Nanobody design against a ribonuclease P protein component

Target, the ribonuclease P protein component from an Acidobacteriota bacterium: MPSHRLPPLRRIRRRDEFQHVFDQGRRVHGRYFTLVAAPNGGPSDRLGIVASRKIGGAVTRNRAKRLIREMFRRYTDSSSHPRSSRADIVVIPRAGMTEVAFDELVKDFEGSLGRIVRSSIS

Starting nanobody, numbered sequentially along the chain: DVQLVESGGGSVQAGGSLRLSCAASGKPLSDYTMGWFRQAPGKEREGVAAGNWRRGKTYYADSVKGRFTVSLDNAENTVYLQMNSLKPEDTALYYCAAHDVEGDFWLVIILYDYWGQGTQVTVSS

The two are predicted to dock like this:
């Protein structure tokens, strides 16, 4: 079986792109994350992560980012969203989330994201 | 954690000046992006000015640009907001706030984790 590759993770990179999401986006406060999302009009959802030093040192912040990227990858792989409803999504991890079981993080992340995206397209 | 305490508010006539102070305990303010926000009665809290002195950068809302100046005194661990040419629309409760997210995120209220209690500024015509 040839190696299975995950799709490339799409990332928000520029400050003005983050600023647009913060200015125009809808917010949902989950148990372990705050999510802000705005429609992007493009072909795919994109992820931005804003991790404060409050959640921990560099190792902890990098772990938070890796967990969030994995959850986003799973979401985009299984998403049935119409192409016109694609969003730029900024995730702000809360302190302590790196100590939480991954399945519980996934439940919270997907529940919160579903609330943002469904509201945007209906 | 850092604790922030504002002072220097008061009443002044239009055209006057005030200097607000935001003193901190716990950690050096030079490690943070510091922001000043304000809230007038019946309005949403809005960003006024911000600074990050490790990066040597400041940012101002258009409504205060040229009139307000933000600065840091490292020795006193205090951030100042110098407000000149004050107008009645500057009347508000002013808050000092801090965040430590890397990047040029100035007046993005959701990113600010640490807040003072606020100091009132009243500008009479």
């Amino acid at each position: 079986m040839p190696s299975h590759r995950l799709p490339p993770l799409r990332r928000i990179r520029r400050r003005d792109e983050f600023q647009h999401v913060f200015d125009q986006g809808r917010r949902v406060h989950g148990r372990y994350f705050t999510l802000v999302a705005a429609p992007n009009g493009g072909p795919s959802d994109r992820l931005g992560i804003v991790a404060s030093r409050k959640i921990g040192g560099a190792v902890t912040r990098n772990r938070a980012k890796r967990l969030i990227r994995e959850m986003f990858r799973r979401y985009t792989d299984s998403s049935s969203h119409p192409r016109s409803s694609r969003a730029d999504i900024v995730v702000i991890p809360r302190a302590g989330m790196t100590e939480v079981a991954f399945d519980e993080l996934v439940k919270d992340f997907e529940g919160s994201l579903g609330r943002i995206v469904r509201s945007s397209i209906s | 954690d850092v604790q922030l305490v504002e002072s220097g508010g008061g009443s002044v006539q239009a055209g006057g000046s005030l200097r607000l102070s935001c003193a901190a305990s716990g950690k050096p303010l030079s490690d943070y992006t510091m922001g000043w926000f304000r809230q007038a009665p019946g309005k949403e809290r809005e960003g006024v000015a911000a600074g990050n002195w490790r990066r040597g950068k400041t940012y101002y809302a258009d409504s205060v640009k040229g009139r307000f100046t933000v600065s840091l005194d490292n020795a006193e661990n205090t951030v100042y907001l110098q407000m000149n040419s004050l107008k009645p629309e500057d009347t508000a409760l002013y808050y000092c706030a801090a965040h430590d997210v890397e990047g040029d995120f100035w007046l993005v209220i959701i990113l600010y984790d640490y807040w003072g209690q606020g100091t009132q500024v009243t500008v009479s015509s």

All structures were computed, and every effect comes from comparing modelled interfaces rather than from measurement.

1. The first step swapped D to Q at position 113, in CDR3. The starting design had no reliable pose, so no contacts could be assigned to D113. The predicted effect was positive, and this variant became the template, the best design so far and the base for further swaps. Q113 hydrogen-bonded to target S52, which its longer side chain may have helped it reach.

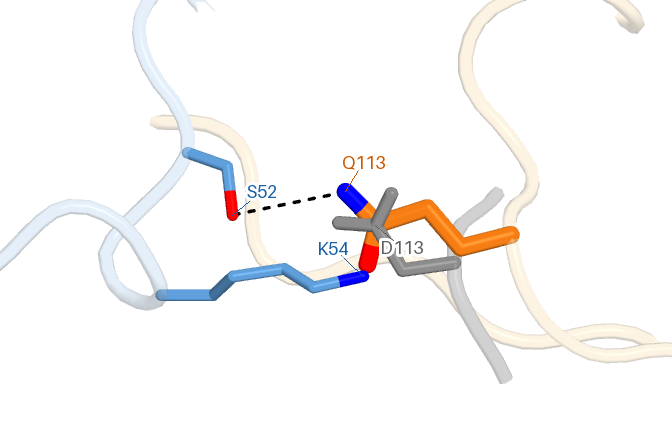
D to Q at binder position 113 near target S52 and K54, with the old side chain gray, the new one orange and target residues blue. Here and below, any dashes link polar atoms that lie close in one sampled model; the discussion ignores those that don't recur across predictions.

2. Three CDR3 swaps came together: D to S at position 100, F to Y at 105 and W to H at 106. D100 had hydrogen-bonded to target S52 and lain against target R53, their backbones hydrogen-bonded. F105 had packed against target F18, F22 and V50, while W106 only grazed target R15. The calculation favored the set, which became the template. S100 kept the R53 contacts without the S52 bond, Y105 lay against R15, F18 and F22, and the H106 backbone bonded to target Q19. Binder Y114 also gained target K54, while binder L111 lost V50. More polar rings may suit this partly polar helix, though no swap was isolated.

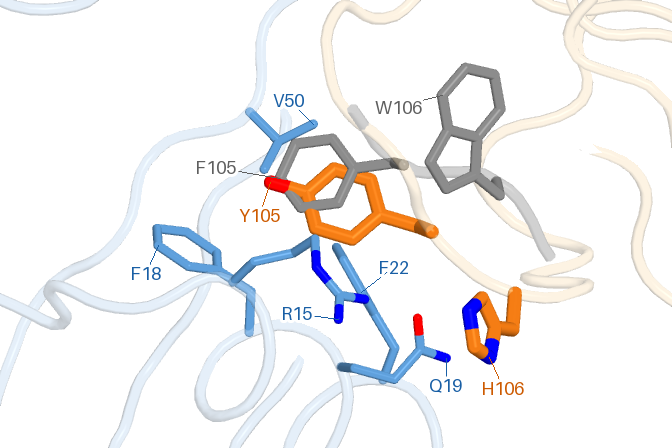
F to Y at 105 and W to H at 106, with target R15, F18, Q19, F22 and V50.

3. This step changed D to T at position 31 in CDR1, E to P at 102 and Y to L at 105. The D31 backbone had hydrogen-bonded to target R53, E102 had formed a salt bridge with it, and Y105 had covered target R15, F18 and F22. The swaps were predicted to weaken binding greatly and were dropped. No reliable pose emerged. Losing acidic groups near R53, stiffening the loop with proline and removing the ring could each have contributed.

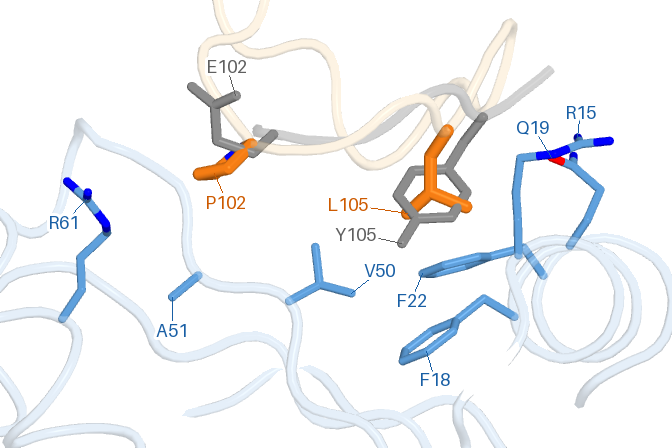
Y to L at 105 and E to P at 102, with target R15, F18, F22 and R61.

4. The swaps were R to G at position 54 in CDR2, S to R at 100 and E to N at 102. Binder R54 had sat near the like charge of target R53, the residue also held by the backbone bond and packing of S100 and the salt bridge of E102. The calculation strongly disfavored the variant, and the template stood. The model could not place it with confidence. Adding a positive charge beside R53 while removing its acidic partner probably outweighed any relief from removing binder R54.

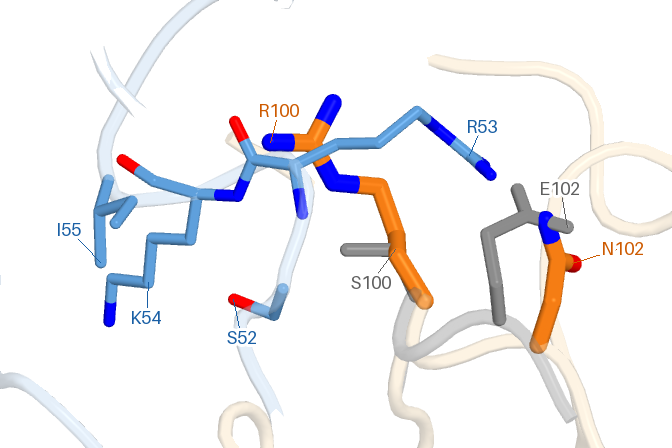
S to R at 100 and E to N at 102, overlaid on the template's pose near target S52, R53 and K54.

5. D to T at position 31 was tested alone, at a residue whose backbone had bonded to target R53. The predicted effect was negative, so D31 stayed. T31 kept that bond, but binder Y114 lost its packing against target K54. The aspartate's charge may help beside this basic patch. The smaller setback than in step 3 suggested that the other swaps there had also done harm.

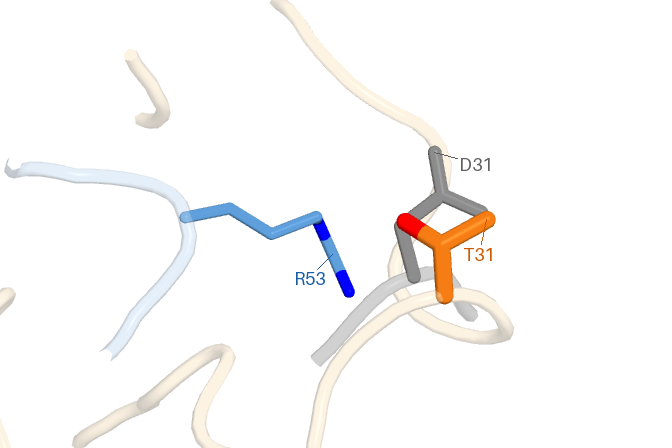
D to T at 31, beside target R53.

6. Next came R to N at position 54, S to R at 100 and V to T at 101. Binder R54 had been close to target R53, S100 had packed and backbone-bonded there, and V101 had rested on target V50 and S52. The set was predicted to destabilize the complex markedly and was discarded. N54 made no lasting contact, T101 kept the valine's partners, and binder Y105 gained V50. R100 pressed its positive charge against R53 without the backbone bond, and binder D31 lost its bond to R53 too. Repulsion from R100 was a plausible cause, consistent with step 4, but was not isolated.

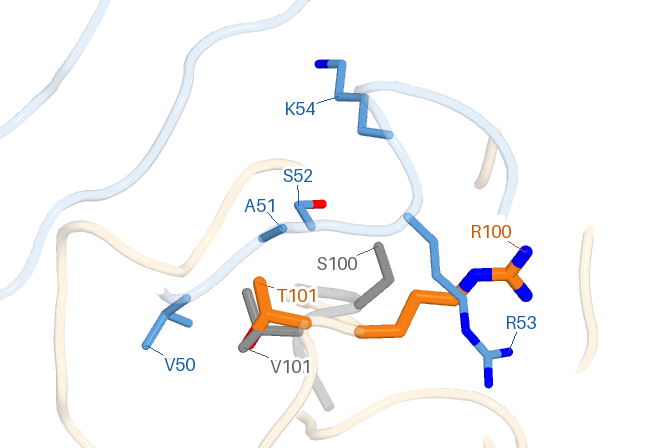
S to R at 100 and V to T at 101, with target V50, S52 and R53.

7. A single swap changed I to V at position 109, where the isoleucine had only brushed target R27. The predicted effect was strongly negative, and I109 was retained. The variant had no dependable pose. So faint a contact did not explain the result; the isoleucine may instead support the shape of CDR3.

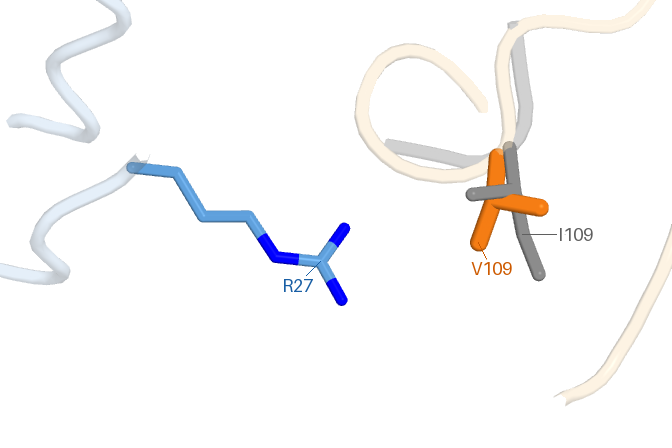
I to V at 109, near target R27.

8. This step combined V to F at position 101, I to N at 109 and L to I at 111. V101 had packed against target V50 and S52, I109 had skimmed target R27, and L111 had leaned on target F22. The calculation came out heavily against the combination, leaving the template unchanged. No trustworthy pose was found. The ring at 101 may have been too bulky, although step 7 suggested that losing I109 could be enough.

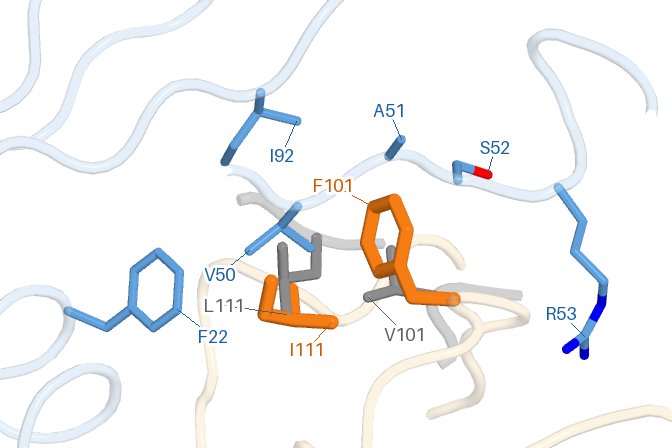
V to F at 101 and L to I at 111, with target F22, V50, S52 and I92.

9. The swaps were D to Y at position 31, E to Y at 102 and V to T at 108. D31 and E102 had engaged target R53, by a backbone bond and a salt bridge respectively, and V108 had packed against target F22. Binding was predicted to weaken sharply, and none was kept. The pose became uncertain. Likely costs included the lost negative charges near R53 and a hydroxyl brought against the nonpolar F22 ring.

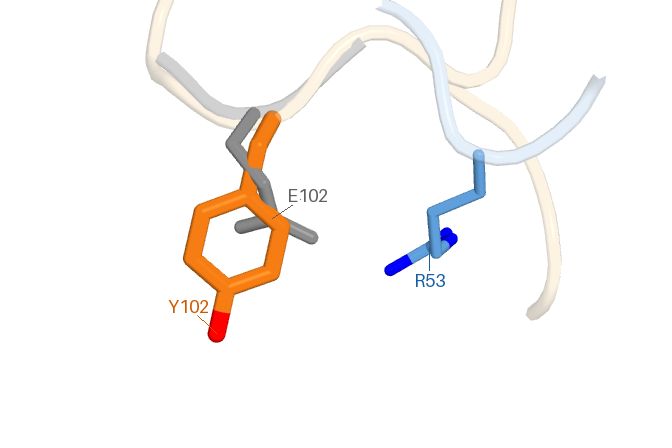
E to Y at 102, beside target R53.

10. Y to E at position 105 replaced the ring that had lain across target R15, F18 and F22. This swap was strongly disfavored by the calculation, so Y105 remained. The model gave no settled pose. Glutamate could in principle pair with R15, but it probably could not replace a broad aromatic surface against the phenylalanines.

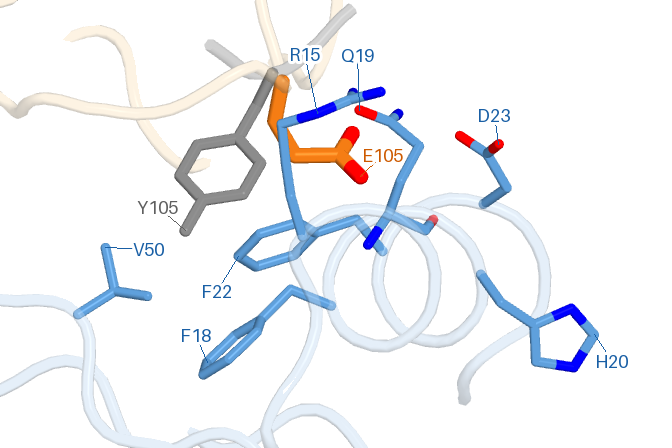
Y to E at 105, overlaid on the template's pose near target R15, F18, F22 and V50.

11. V to Y at position 108 altered another residue that had packed against target F22. It was predicted to destabilize the complex severely and was not carried forward. No reliable pose remained. With threonine also part of a disfavored set in step 9, this site seemed to suit a compact, nonpolar side chain.

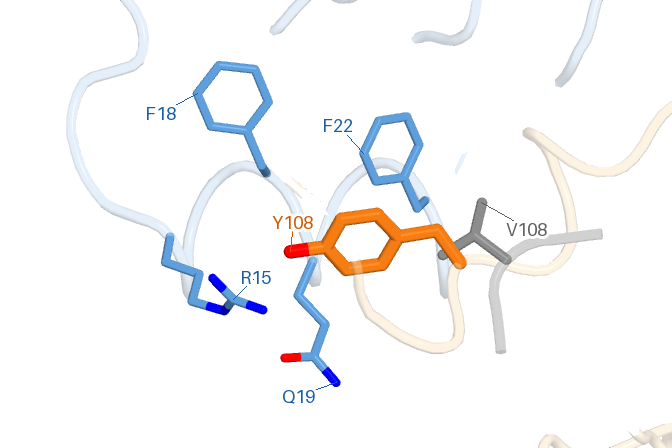
V to Y at 108, with target R15, F18, Q19 and F22.

12. This step made V to I at position 101, H to D at 106 and I to D at 110. V101 had touched target V50 and S52, the H106 backbone had bonded to target Q19, and I110 had packed among target F22, R27 and I92. The predicted effect was negative and large, and the template was kept. I101 and D106 preserved the earlier contacts. D110 stayed against R27 and formed a salt bridge with it, but lost F22 and I92. That lost hydrophobic packing was the most visible suspect, though the other swaps may have contributed.

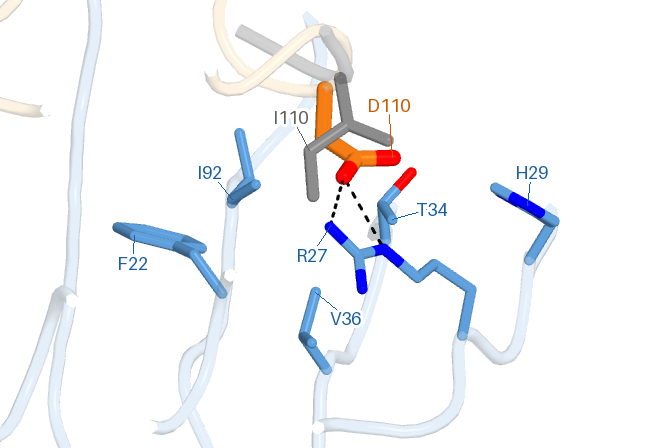
I to D at 110, with target F22, R27, V36 and I92.

13. D to K at position 104 reversed the charge of a residue whose backbone had hydrogen-bonded to target R15. The swap was predicted to weaken binding substantially and was set aside. The variant could not be placed reliably. Lysine has the same backbone, so repulsion from R15 and the neighboring target R14 was a likely reason.

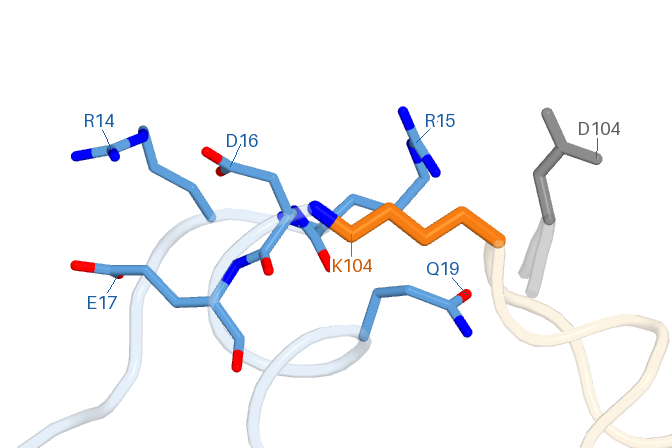
D to K at 104, overlaid on the template's pose near target R14, R15 and Q19.

14. The swaps were S to A at position 100, Y to D at 105 and L to P at 111. S100 had packed and backbone-bonded with target R53, Y105 had covered target R15, F18 and F22, and L111 had also touched F22. The calculation disfavored them by a wide margin, and the template held. No credible pose was obtained. An acid at 105 echoed step 10, and proline may also have distorted the loop.

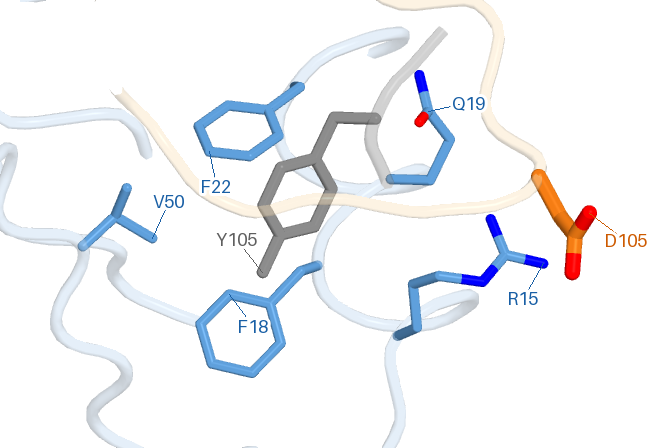
Y to D at 105, overlaid on the template's pose near target R15, F18, F22 and V50.

15. Y to E at position 114 changed a CDR3 residue that had packed against target K54. The swap was predicted to destabilize the complex, so Y114 stayed. E114 did form a salt bridge with K54. An exposed ion pair competes with water, and this one was apparently worth less than a ring lying against the lysine.

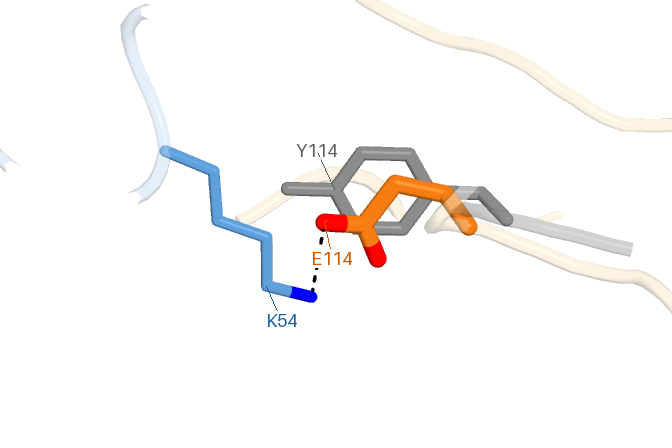
Y to E at 114, beside target K54.

16. This step joined K to I at position 57 in CDR2 with H to N at 99 and Q to E at 113 in CDR3. K57 and H99 had made no consistent target contact, while Q113 had hydrogen-bonded to target S52 and packed against target K54. The set was predicted to strengthen binding greatly and became the template. I57 and N99 likewise had no steady partner, and E113 kept the glutamine's contacts. Binder E102 gained a salt bridge with target R61, and binder L111 gained packing against target I92. A more negative binder may better complement this basic target, and CDR3 may have settled differently, but no single swap could be credited.

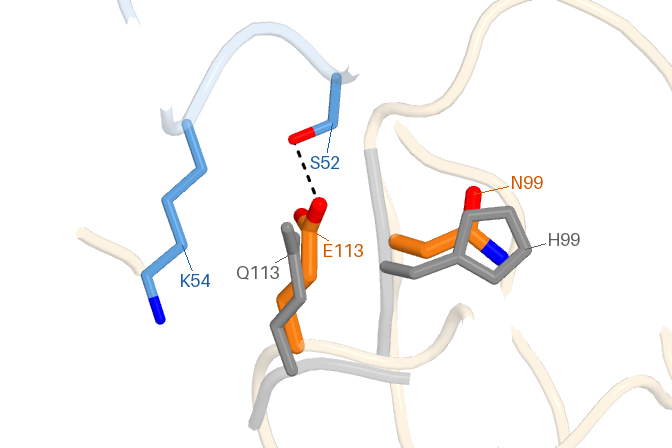
Q to E at 113 and H to N at 99, with target S52 and K54.

17. P to T at position 28 changed a CDR1 residue with no lasting target contact. The predicted effect was essentially neutral, and the template kept P28. T28 found no steady partner either, as expected for a position outside the interface.

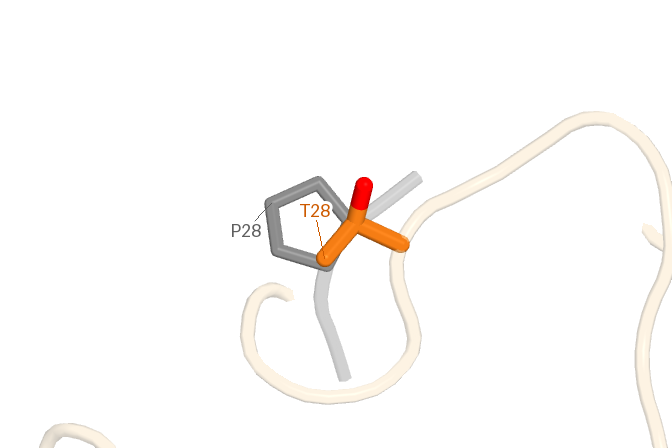
P to T at 28, with no target residue close enough to be drawn.

18. The swaps were R to G at position 54, D to I at 104 and Y to D at 105. In this template, binder R54 had no steady contact, D104 just grazed target R15, and Y105 packed against target R15, F18, F22 and V50. The predicted effect was strongly negative, and the swaps were rejected. The variant lacked a reliable pose. Loss of the ring at 105 was the likeliest cause, as in step 10, though the other swaps were not tested separately.

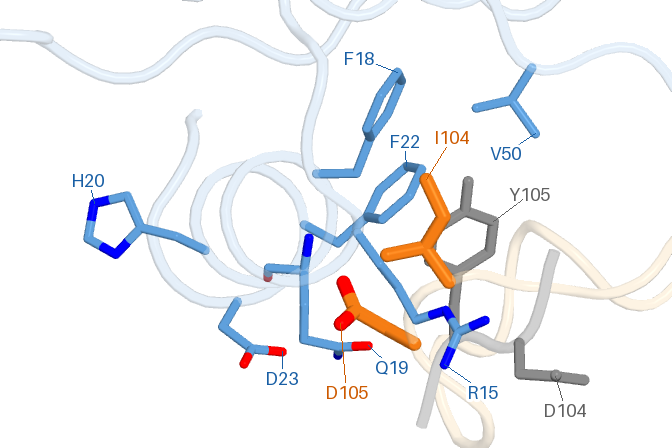
Y to D at 105 and D to I at 104, overlaid on the template's pose near target R15, F18, F22 and V50.

The best design overall was the template from step 16, which carried the swaps from steps 1, 2 and 16. The calculation favored it far above the start and gave it a confident interface.

Final sequence: DVQLVESGGGSVQAGGSLRLSCAASGKPLSDYTMGWFRQAPGKEREGVAAGNWRRGITYYADSVKGRFTVSLDNAENTVYLQMNSLKPEDTALYYCAANSVEGDYHLVIILYEYWGQGTQVTVSS

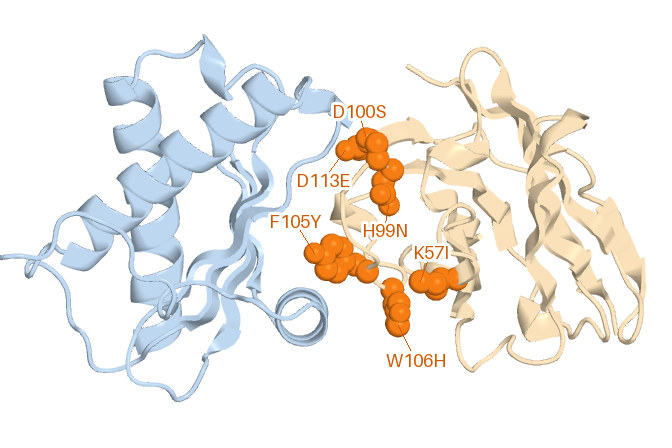
The whole final complex, with the target pale blue, the binder pale orange and side chains that differ from the start as orange spheres.

The predictions favored a binder whose CDR3 covered the target's hydrophobic patch. This called for an aromatic ring at binder position 105 against target R15, F18, F22 and V50, and a compact nonpolar residue at 108 against F22. Binder I110 and L111 packed against target F22 and I92, and binder V101 against target V50 and S52. Isoleucine was also preferred at 109, despite its minimal contact.

Around that patch, the predictions favored acidic or neutral partners for the target's basic and polar residues. Binder D31 and the small S100 bonded to target R53, binder E102 paired with target R61, and the binder H106 backbone bonded to target Q19. Binder E113 reached target S52 and, with the Y114 ring, lay against target K54.

The changes to avoid, by these calculations, were positive charge at 104 and probably at 100, bulk at 108, and loss of D31 or I109. Trading packing for an acid was also disfavored at 105, 114 and probably 110, even where a new salt bridge formed.